The target is a bacterial ArsR family transcriptional regulator.

Target sequence: MAKALDPHCRAFQSAIDLLARPWTGLILGLLQGGPLRFSELEERAQGVGAKTLSARLKELEARDVVARHVEAGPPVRVRYALTPRGQAFEGVAAAIERWGRVLVAEEAGPRAKTR

Starting nanobody (VHH) sequence, numbered sequentially like the target: QVQLQESGGGLVAAGGSLRLSCAASGNTDSIYYEGWYRQAPGKERELVASINTGGRAFYADSVKGRFTISRDNAKNTVYLAMASLKPEDTAVYYCAAATRERSTGGNHSYKVTMYWGQGTQVTVSS

Backbone model:
Amino acid sequence: MAKALDPHCRAFQSAIDLLARPWTGLILGLLQGGPLRFSELEERAQGVGAKTLSARLKELEARDVVARHVEAGPPVRVRYALTPRGQAFEGVAAAIERWGRVLVAEEAGPRAKTR
Amino acid sequence: QVQLQESGGGLVAAGGSLRLSCAASGNTDSIYYEGWYRQAPGKERELVASINTGGRAFYADSVKGRFTISRDNAKNTVYLAMASLKPEDTAVYYCAAATRERSTGGNHSYKVTMYWGQGTQVTVSS
Repeated sequence: MAKALDPHCRAFQSAIDLLARPWTGLILGLLQGGPLRFSELEERAQGVGAKTLSARLKELEARDVVARHVEAGPPVRVRYALTPRGQAFEGVAAAIERWGRVLVAEEAGPRAKTR
Repeated sequence: QVQLQESGGGLVAAGGSLRLSCAASGNTDSIYYEGWYRQAPGKERELVASINTGGRAFYADSVKGRFTISRDNAKNTVYLAMASLKPEDTAVYYCAAATRERSTGGNHSYKVTMYWGQGTQVTVSS
């Protein structure tokens, strides 16, 4: 069922569909800090398997959100980086982090002892 | 086409502080990312801290709260202030910059290139 409220429903849904793929938001968030090798992404996204990480990176490359490049120098290395389209996610990433902190903080309840 | 020069490394006691500097020169207008990486013996080079053109800083978990990255745009210089240093911070520290240039091949829109400084040794004694 299409949403009845918003003429921007397709754009919103496209963004949601991208982020709904497991690990995608975390990968984009990690790359906000600059280019990373596959092994660095795998280590920082603890719990993602290499097959899943590879698939997500290929999906993001196909959407021109992530670029893969060969780094000059000894030794030659491959790194993943955000394109300008991918970098535009920065404001969304910040908002998600802020909301996530609210969700985690609510479990500590300041009034646990008042009763 | 970007040259990076680090300075400020050295030997320091555990709990001490150091400030690293990285001056960028050459074709700096296309830099979108600058940062510090480190490499301990026998390990891969790892990201420590970075800063984007908007001034937003990013840190590895192992250094959060102890290290601060900053940028002086007038001098094209990035700093890494390191406090509460631990022996496990011992490494060669490399300044890095990434540029993006429009690509003419295939469906990919950009080519990203990383540039590196020569590195500066930081040694933290116990």

All structures are computed models of the target–binder complex, and all binding outcomes are predictions from them, not measurements.

The first change to the binder is Y110F, in CDR3, and the predicted outcome is a decline in binding. The tyrosine rests against target T83 and P84, whereas the phenylalanine variant cannot be placed reliably. Only a hydroxyl is removed, and it has no evident hydrogen bond, so the contacts do not explain the loss.

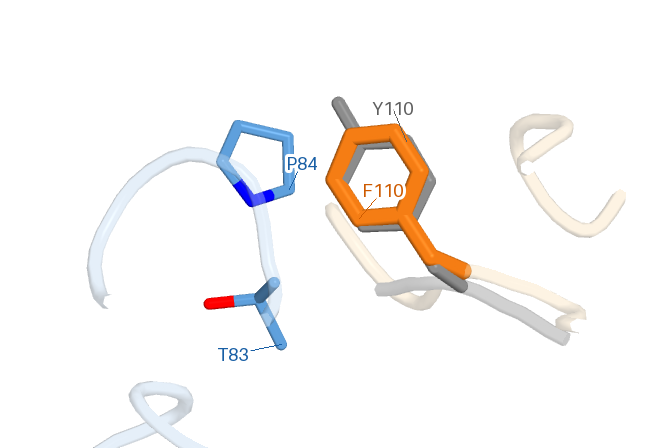
Y110F beside target T83 and P84, with the old side chain gray, the new one orange and target residues blue. The close-ups each come from a single predicted structure, whose polar contacts are dashed; only those that persist from model to model count as bonds in the text.

The F58V variant is expected to lose affinity. In CDR2, the phenylalanine covers target Q32 and G33, and with valine the binding mode becomes uncertain. Glycine leaves the backbone exposed, which may suit a broad ring better than a short, branched side chain.

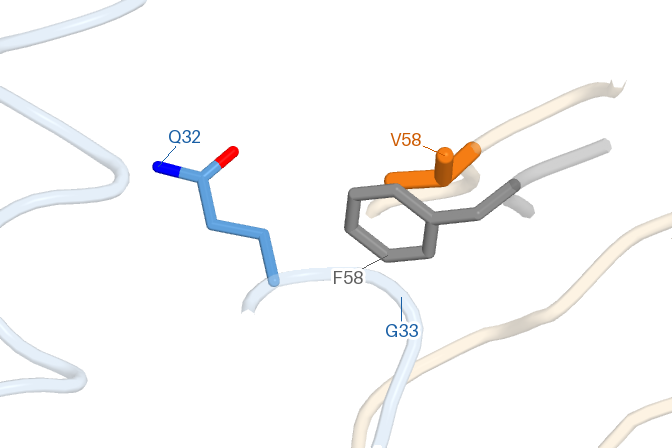
F58V with target Q32 and G33.

The predicted effect of Y33W/N52W/G54N/R56S is favorable. In CDR1, W33 keeps the tyrosine's contact with the target's G33–P35 loop and adds a hydrogen bond to the G33 backbone. In CDR2, W52 trades a hydrogen bond with target E90 for one with the target Q32 backbone, and lies against Q32, L82 and Q87. N54 only grazes the target, while S56 replaces the arginine's salt bridges to target E90 and E97 with a hydrogen bond to E90.

Elsewhere, binder R100 loses its hydrogen bonds to target L82 and Q87, binder Y32 engages the L82 backbone and P84, and binder L47 meets target G33. The tryptophans plausibly help by combining a large surface with a hydrogen-bond donor, but no mutation is isolated. All four carry forward in the new running best.

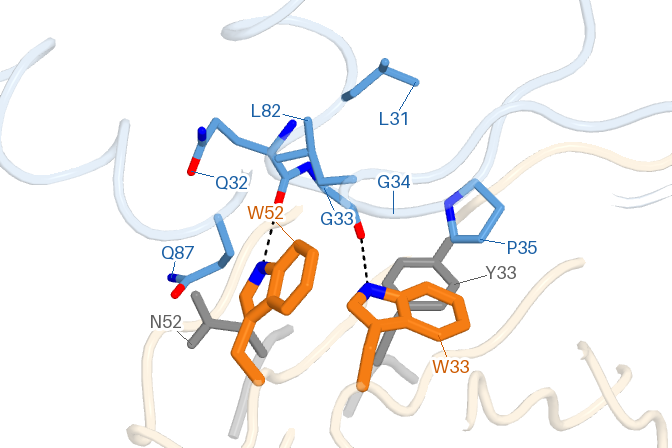
Y33W and N52W with target L31–P35, L82 and Q87.

S56Y gives a much worse predicted binder. The serine hydrogen-bonds to target E90, and the tyrosine variant has no dependable placement. Its ring may carry the hydroxyl too far out or crowd the neighboring residues.

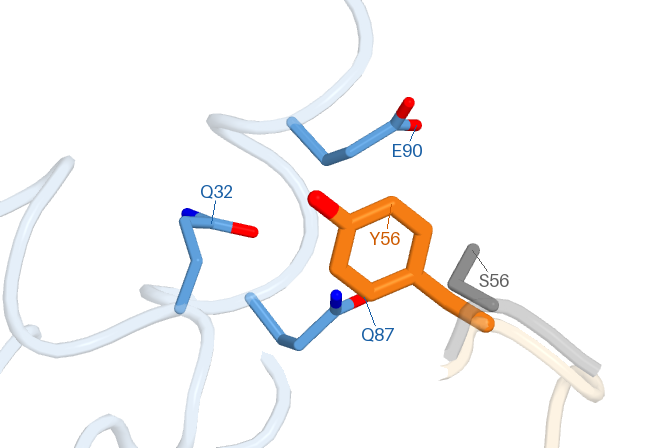
S56Y with target Q32, Q87 and E90.

Variant Y32S, modeled against the target, shows a large loss in affinity. This CDR1 tyrosine hydrogen-bonds to the target L82 backbone and contacts T83 and P84. With serine the complex is poorly defined, probably because so short a side chain supplies neither the reach nor the ring surface.

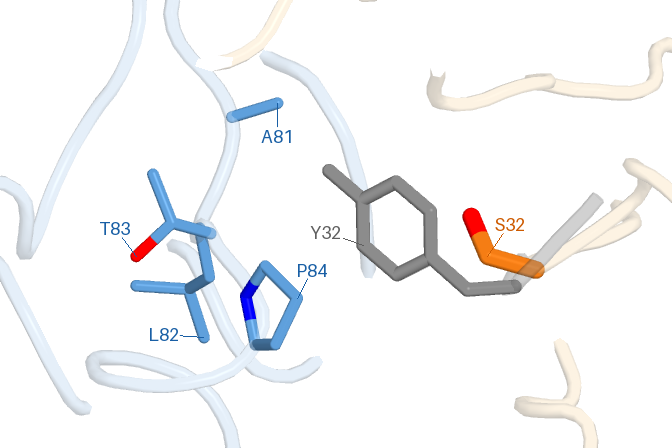
Y32S with target A81–P84.

For S50D, the prediction points to a large loss in affinity. The CDR2 serine hydrogen-bonds to the backbone of target G33, and the aspartate variant yields no trustworthy arrangement. A carboxylate cannot donate a hydrogen bond as a hydroxyl does, and its charge may be costly to bury against this uncharged loop.

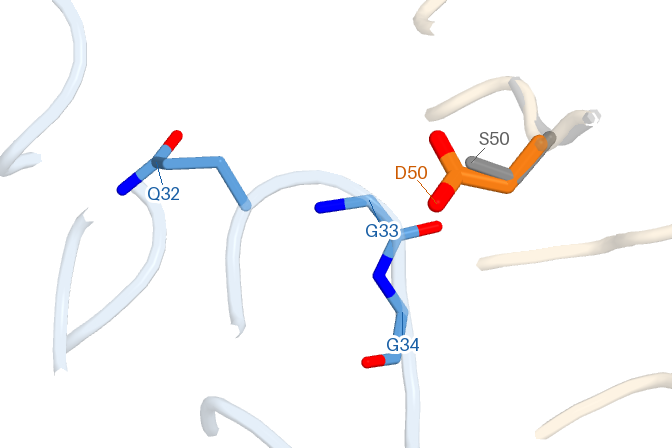
S50D, overlaid on the earlier design's pose, with target Q32, G33 and G34.

The binder next receives Y32E, and the computed outcome is a steep decline. The model no longer settles on a binding mode. Glutamate is longer than serine, but it offers no ring for target T83 and P84 and no side-chain donor for the L82 backbone, which may explain why it also fares poorly.

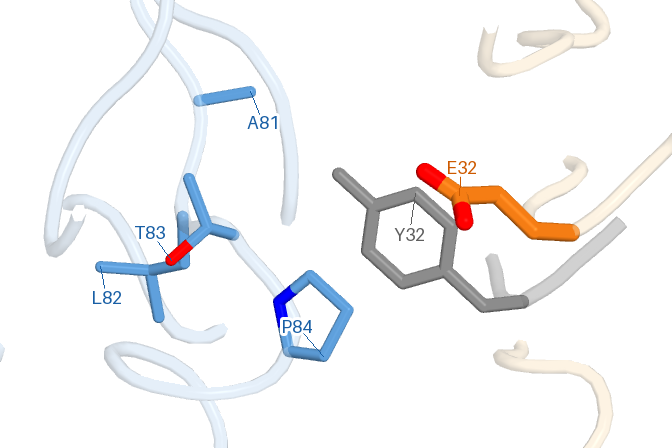
Y32E with target A81–P84.

The S109R variant is predicted to gain affinity. The CDR3 serine makes no persistent contact, whereas arginine reaches the backbone of target E61 with a hydrogen bond and lies against D64. A long, positive side chain plausibly suits this acidic edge of the site, although no salt bridge appears. R109 joins the running best.

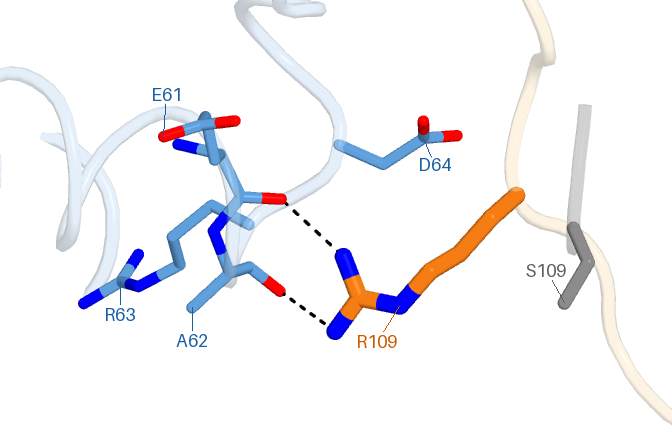
S109R with target E61–D64.

The modeled effect of F58T/M114R is strongly detrimental. Binder F58 covers target Q32 and G33, and M114 in CDR3 contacts target P35, H69 and R79. The double variant cannot be positioned with confidence. Threonine removes the ring, and arginine could put a positive charge near target R79, so either may be responsible.

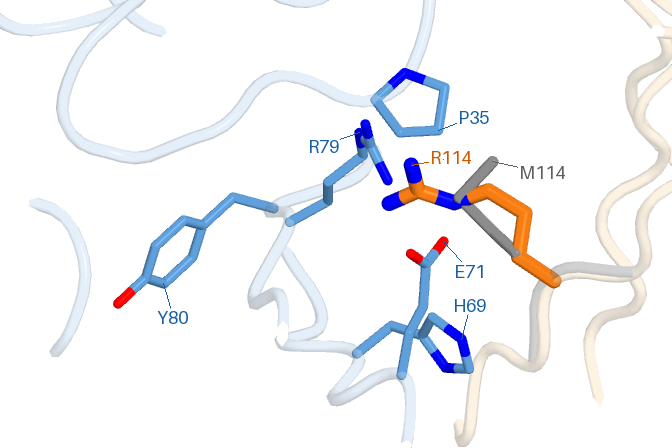
M114R, overlaid on the earlier design's pose, with target P35, H69, E71, R79 and Y80.

W33R/S56R/F58H/Y110D yields a far worse predicted binder, again with an unresolved placement. The original residues contact the target at the G33–P35 loop, E90, Q32/G33 and D64/T83/P84, respectively. Replacing three aromatics with charged or more polar residues probably sacrifices much of that packing. R56 formed salt bridges in the starting design, and its effect here cannot be separated.

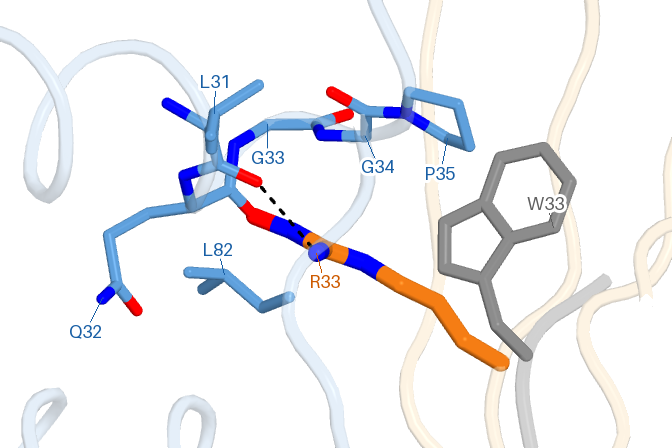
W33R with target L31–P35 and L82.

Variant R100Y/M114L, evaluated against the target, shows a computed gain in affinity. In CDR3, R100 contacts only target P84, while Y100 rests against both T83 and P84 and hydrogen-bonds to D64. It effectively takes over from binder Y110, which loses its T83 and P84 contacts and its backbone hydrogen bond to D64. L114 keeps the methionine's contacts with target P35 and H69 but not R79. The tyrosine's ring and hydroxyl offer a plausible explanation, though neither mutation is tested alone. Both are carried forward.

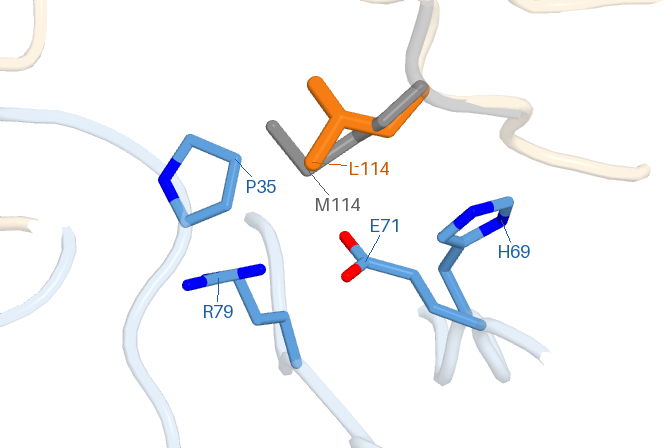
M114L with target P35, H69, E71 and R79.

For Y32F/N54A/V112I/T113R, the expected result is a large drop in affinity. F32 loses the hydrogen bond to target L82 and the contacts with T83 and P84, and A54 gives up faint contacts with target Q87 and E90. In CDR3, I112 keeps target A67 and adds A81 and a backbone hydrogen bond to H69, while R113 only brushes H69, as the threonine does. Binder Y100 shifts its hydrogen bond from target D64 to the L82 backbone. The disruption around binder positions 32 and 100 may outweigh the added contacts.

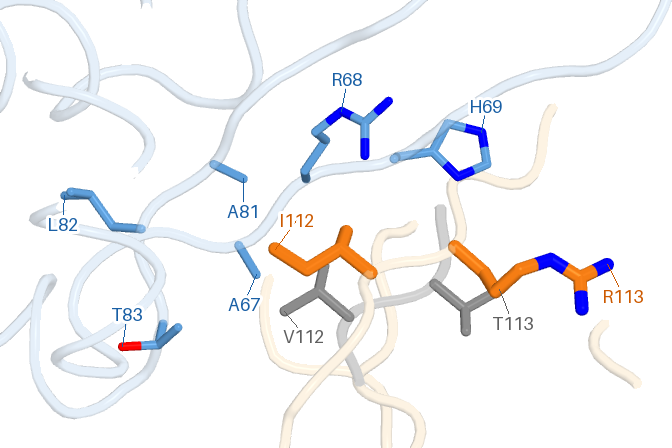
V112I and T113R with target A67–H69 and A81–T83.

The binder is changed by Y32F/F58V, and the predicted outcome is a sharp decline. F32 still meets target T83 and P84 but no longer bonds to the L82 backbone. V58 keeps contact with target G33, and framework residue R45 of the binder loses a backbone hydrogen bond to target R37. The missing hydroxyl is a likely cost, but F58V is unfavorable alone in the starting design and may contribute.

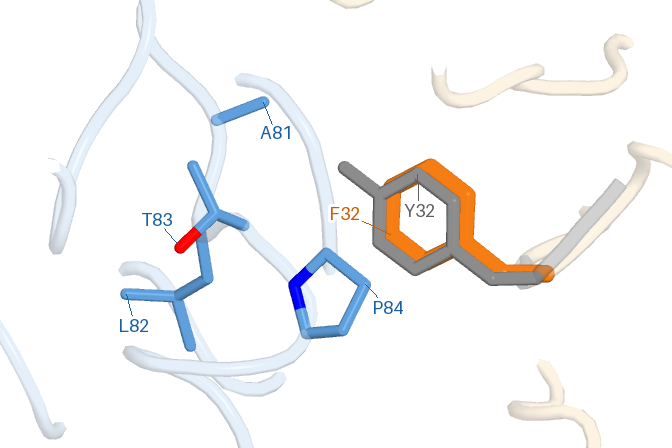
Y32F with target A81–P84.

The S30G/Y32F/W52Y/H108G variant is expected to lose affinity. Binder positions 30 and 108 have no stable target contact before or after. F32 retains only target P84, and Y52 keeps the Q32 backbone hydrogen bond and the Q32 and Q87 contacts but no longer reaches L82. Binder L114 gains a backbone hydrogen bond to target H69. Losing both links to target L82 could explain the result, as could greater loop flexibility from the glycines.

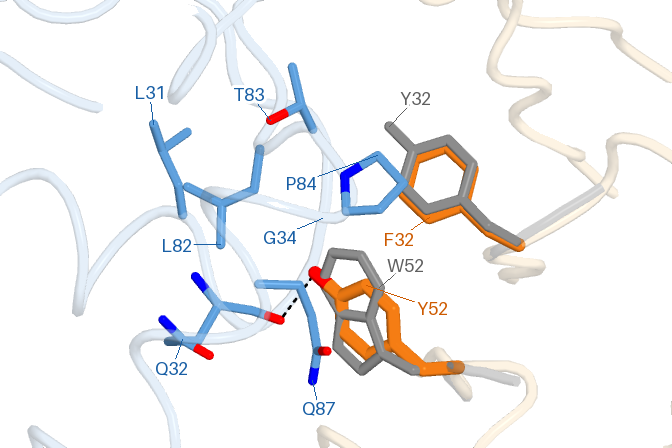
W52Y and Y32F with target L31, Q32, G34, L82–P84 and Q87.

The computed effect of A98L is favorable. In the running best, this CDR3 alanine has no lasting target contact. Leucine reaches target P35 and A81, apparently filling a nonpolar gap between the loop and the strand. L98 is carried forward.

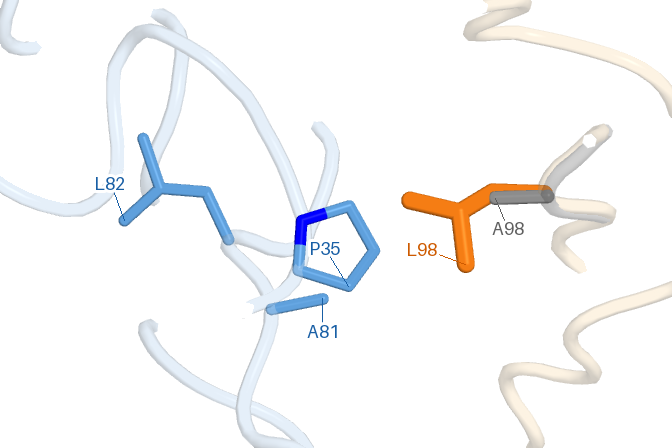
A98L with target P35, A81 and L82.

Y32M/L98Y produces a worse predicted binder. M32 keeps the contacts with target T83 and P84 but not the L82 backbone hydrogen bond. Y98 supplies such a bond instead and contacts A81 and L82, but leaves P35. Binder N54 and Y110 gain hydrogen bonds to target Q87 and E61, respectively. Meanwhile, the binder's framework loses the hydrogen bonds from Y37 to target P35 and from R45 to target R37, along with the L47 contact with target G33. The larger residue at 98 may displace the framework, though the two mutations are not separated.

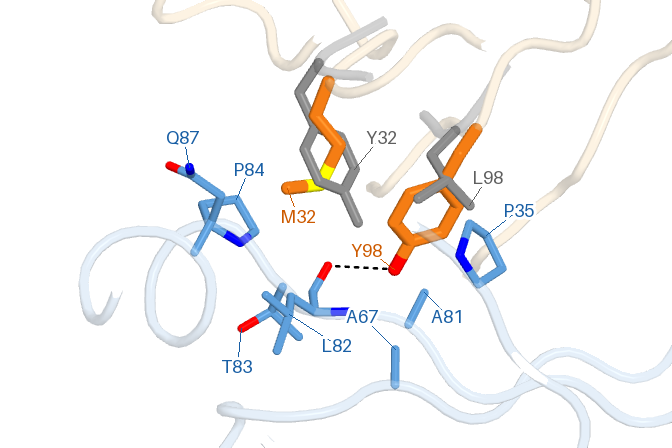
L98Y and Y32M with target P35, A67, A81–P84 and Q87.

Variant L114Y, modeled against the target, loses affinity. Tyrosine keeps target P35 and H69 and adds R79, and binder N54 gains a hydrogen bond to target E90. However, the same framework contacts from binder Y37, R45 and L47 disappear. This suggests that the rigid ring gains local contact at the expense of the overall fit.

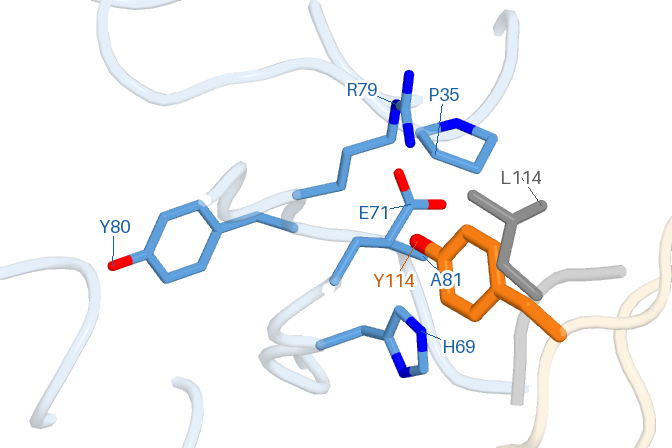
L114Y with target P35, H69, E71 and R79–A81.

For S56E/Y100L/V112P/L114I, the model points to a large loss in affinity. E56 replaces the hydrogen bond to target E90 with a nearby like charge. L100 keeps target P84 but loses T83 and the D64 hydrogen bond. P112 and I114 preserve their predecessors' contacts with target A67 and P35/H69, while binder R45 loses its bond to target R37. Repulsion and the missing tyrosine are the likeliest causes, though neither is isolated.

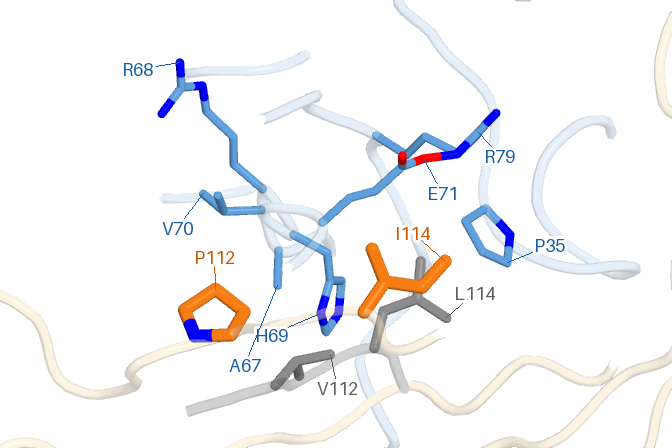
L114I and V112P with target P35, A67–E71 and R79.

The best design overall carries Y33W/N52W/G54N/R56S/A98L/R100Y/S109R/M114L. It is predicted to bind far better than the starting design, with a confidently modeled interface.

Final sequence: QVQLQESGGGLVAAGGSLRLSCAASGNTDSIYWEGWYRQAPGKERELVASIWTNGSAFYADSVKGRFTISRDNAKNTVYLAMASLKPEDTAVYYCAALTYERSTGGNHRYKVTLYWGQGTQVTVSS

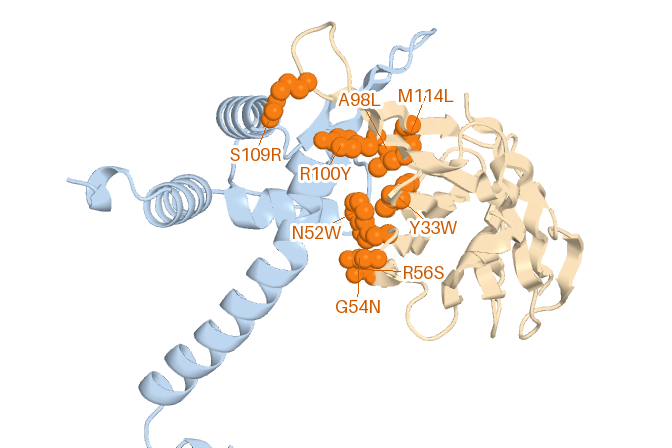
The final complex, with the target pale blue, the binder pale orange and side chains that differ from the start shown as orange spheres.

The predictions favor a binder that covers the target's Q32–P35 and L82–P84 segments with aromatic side chains and hydrogen-bonds to their backbone. Binder W33, W52 and F58 cover the first, supported by the small hydroxyl of S50. Binder Y32 and Y100 cover the second, with hydrogen bonds to target L82 and D64. Around target P35, A67, H69 and A81, medium-sized aliphatic residues are favored: binder L98, V112 and L114. Serine at binder position 56 suits target E90, and arginine at 109 is favored near the acidic edge, although its contacts do not persist in the final model. In the binder's framework, Y37, E44, R45 and L47 hold the target's G33–R37 loop, and W116 meets target E71 and R79.

The predictions argue against replacing binder Y32 or F58, removing the hydroxyl of Y110, introducing aspartate at 50, or placing tyrosine at 56 or 114. Evidence from combined mutations also cautions against an acid facing target E90 and a bulky ring at binder position 98. New local contacts are generally not favored when they cost the framework its hold on the target loop.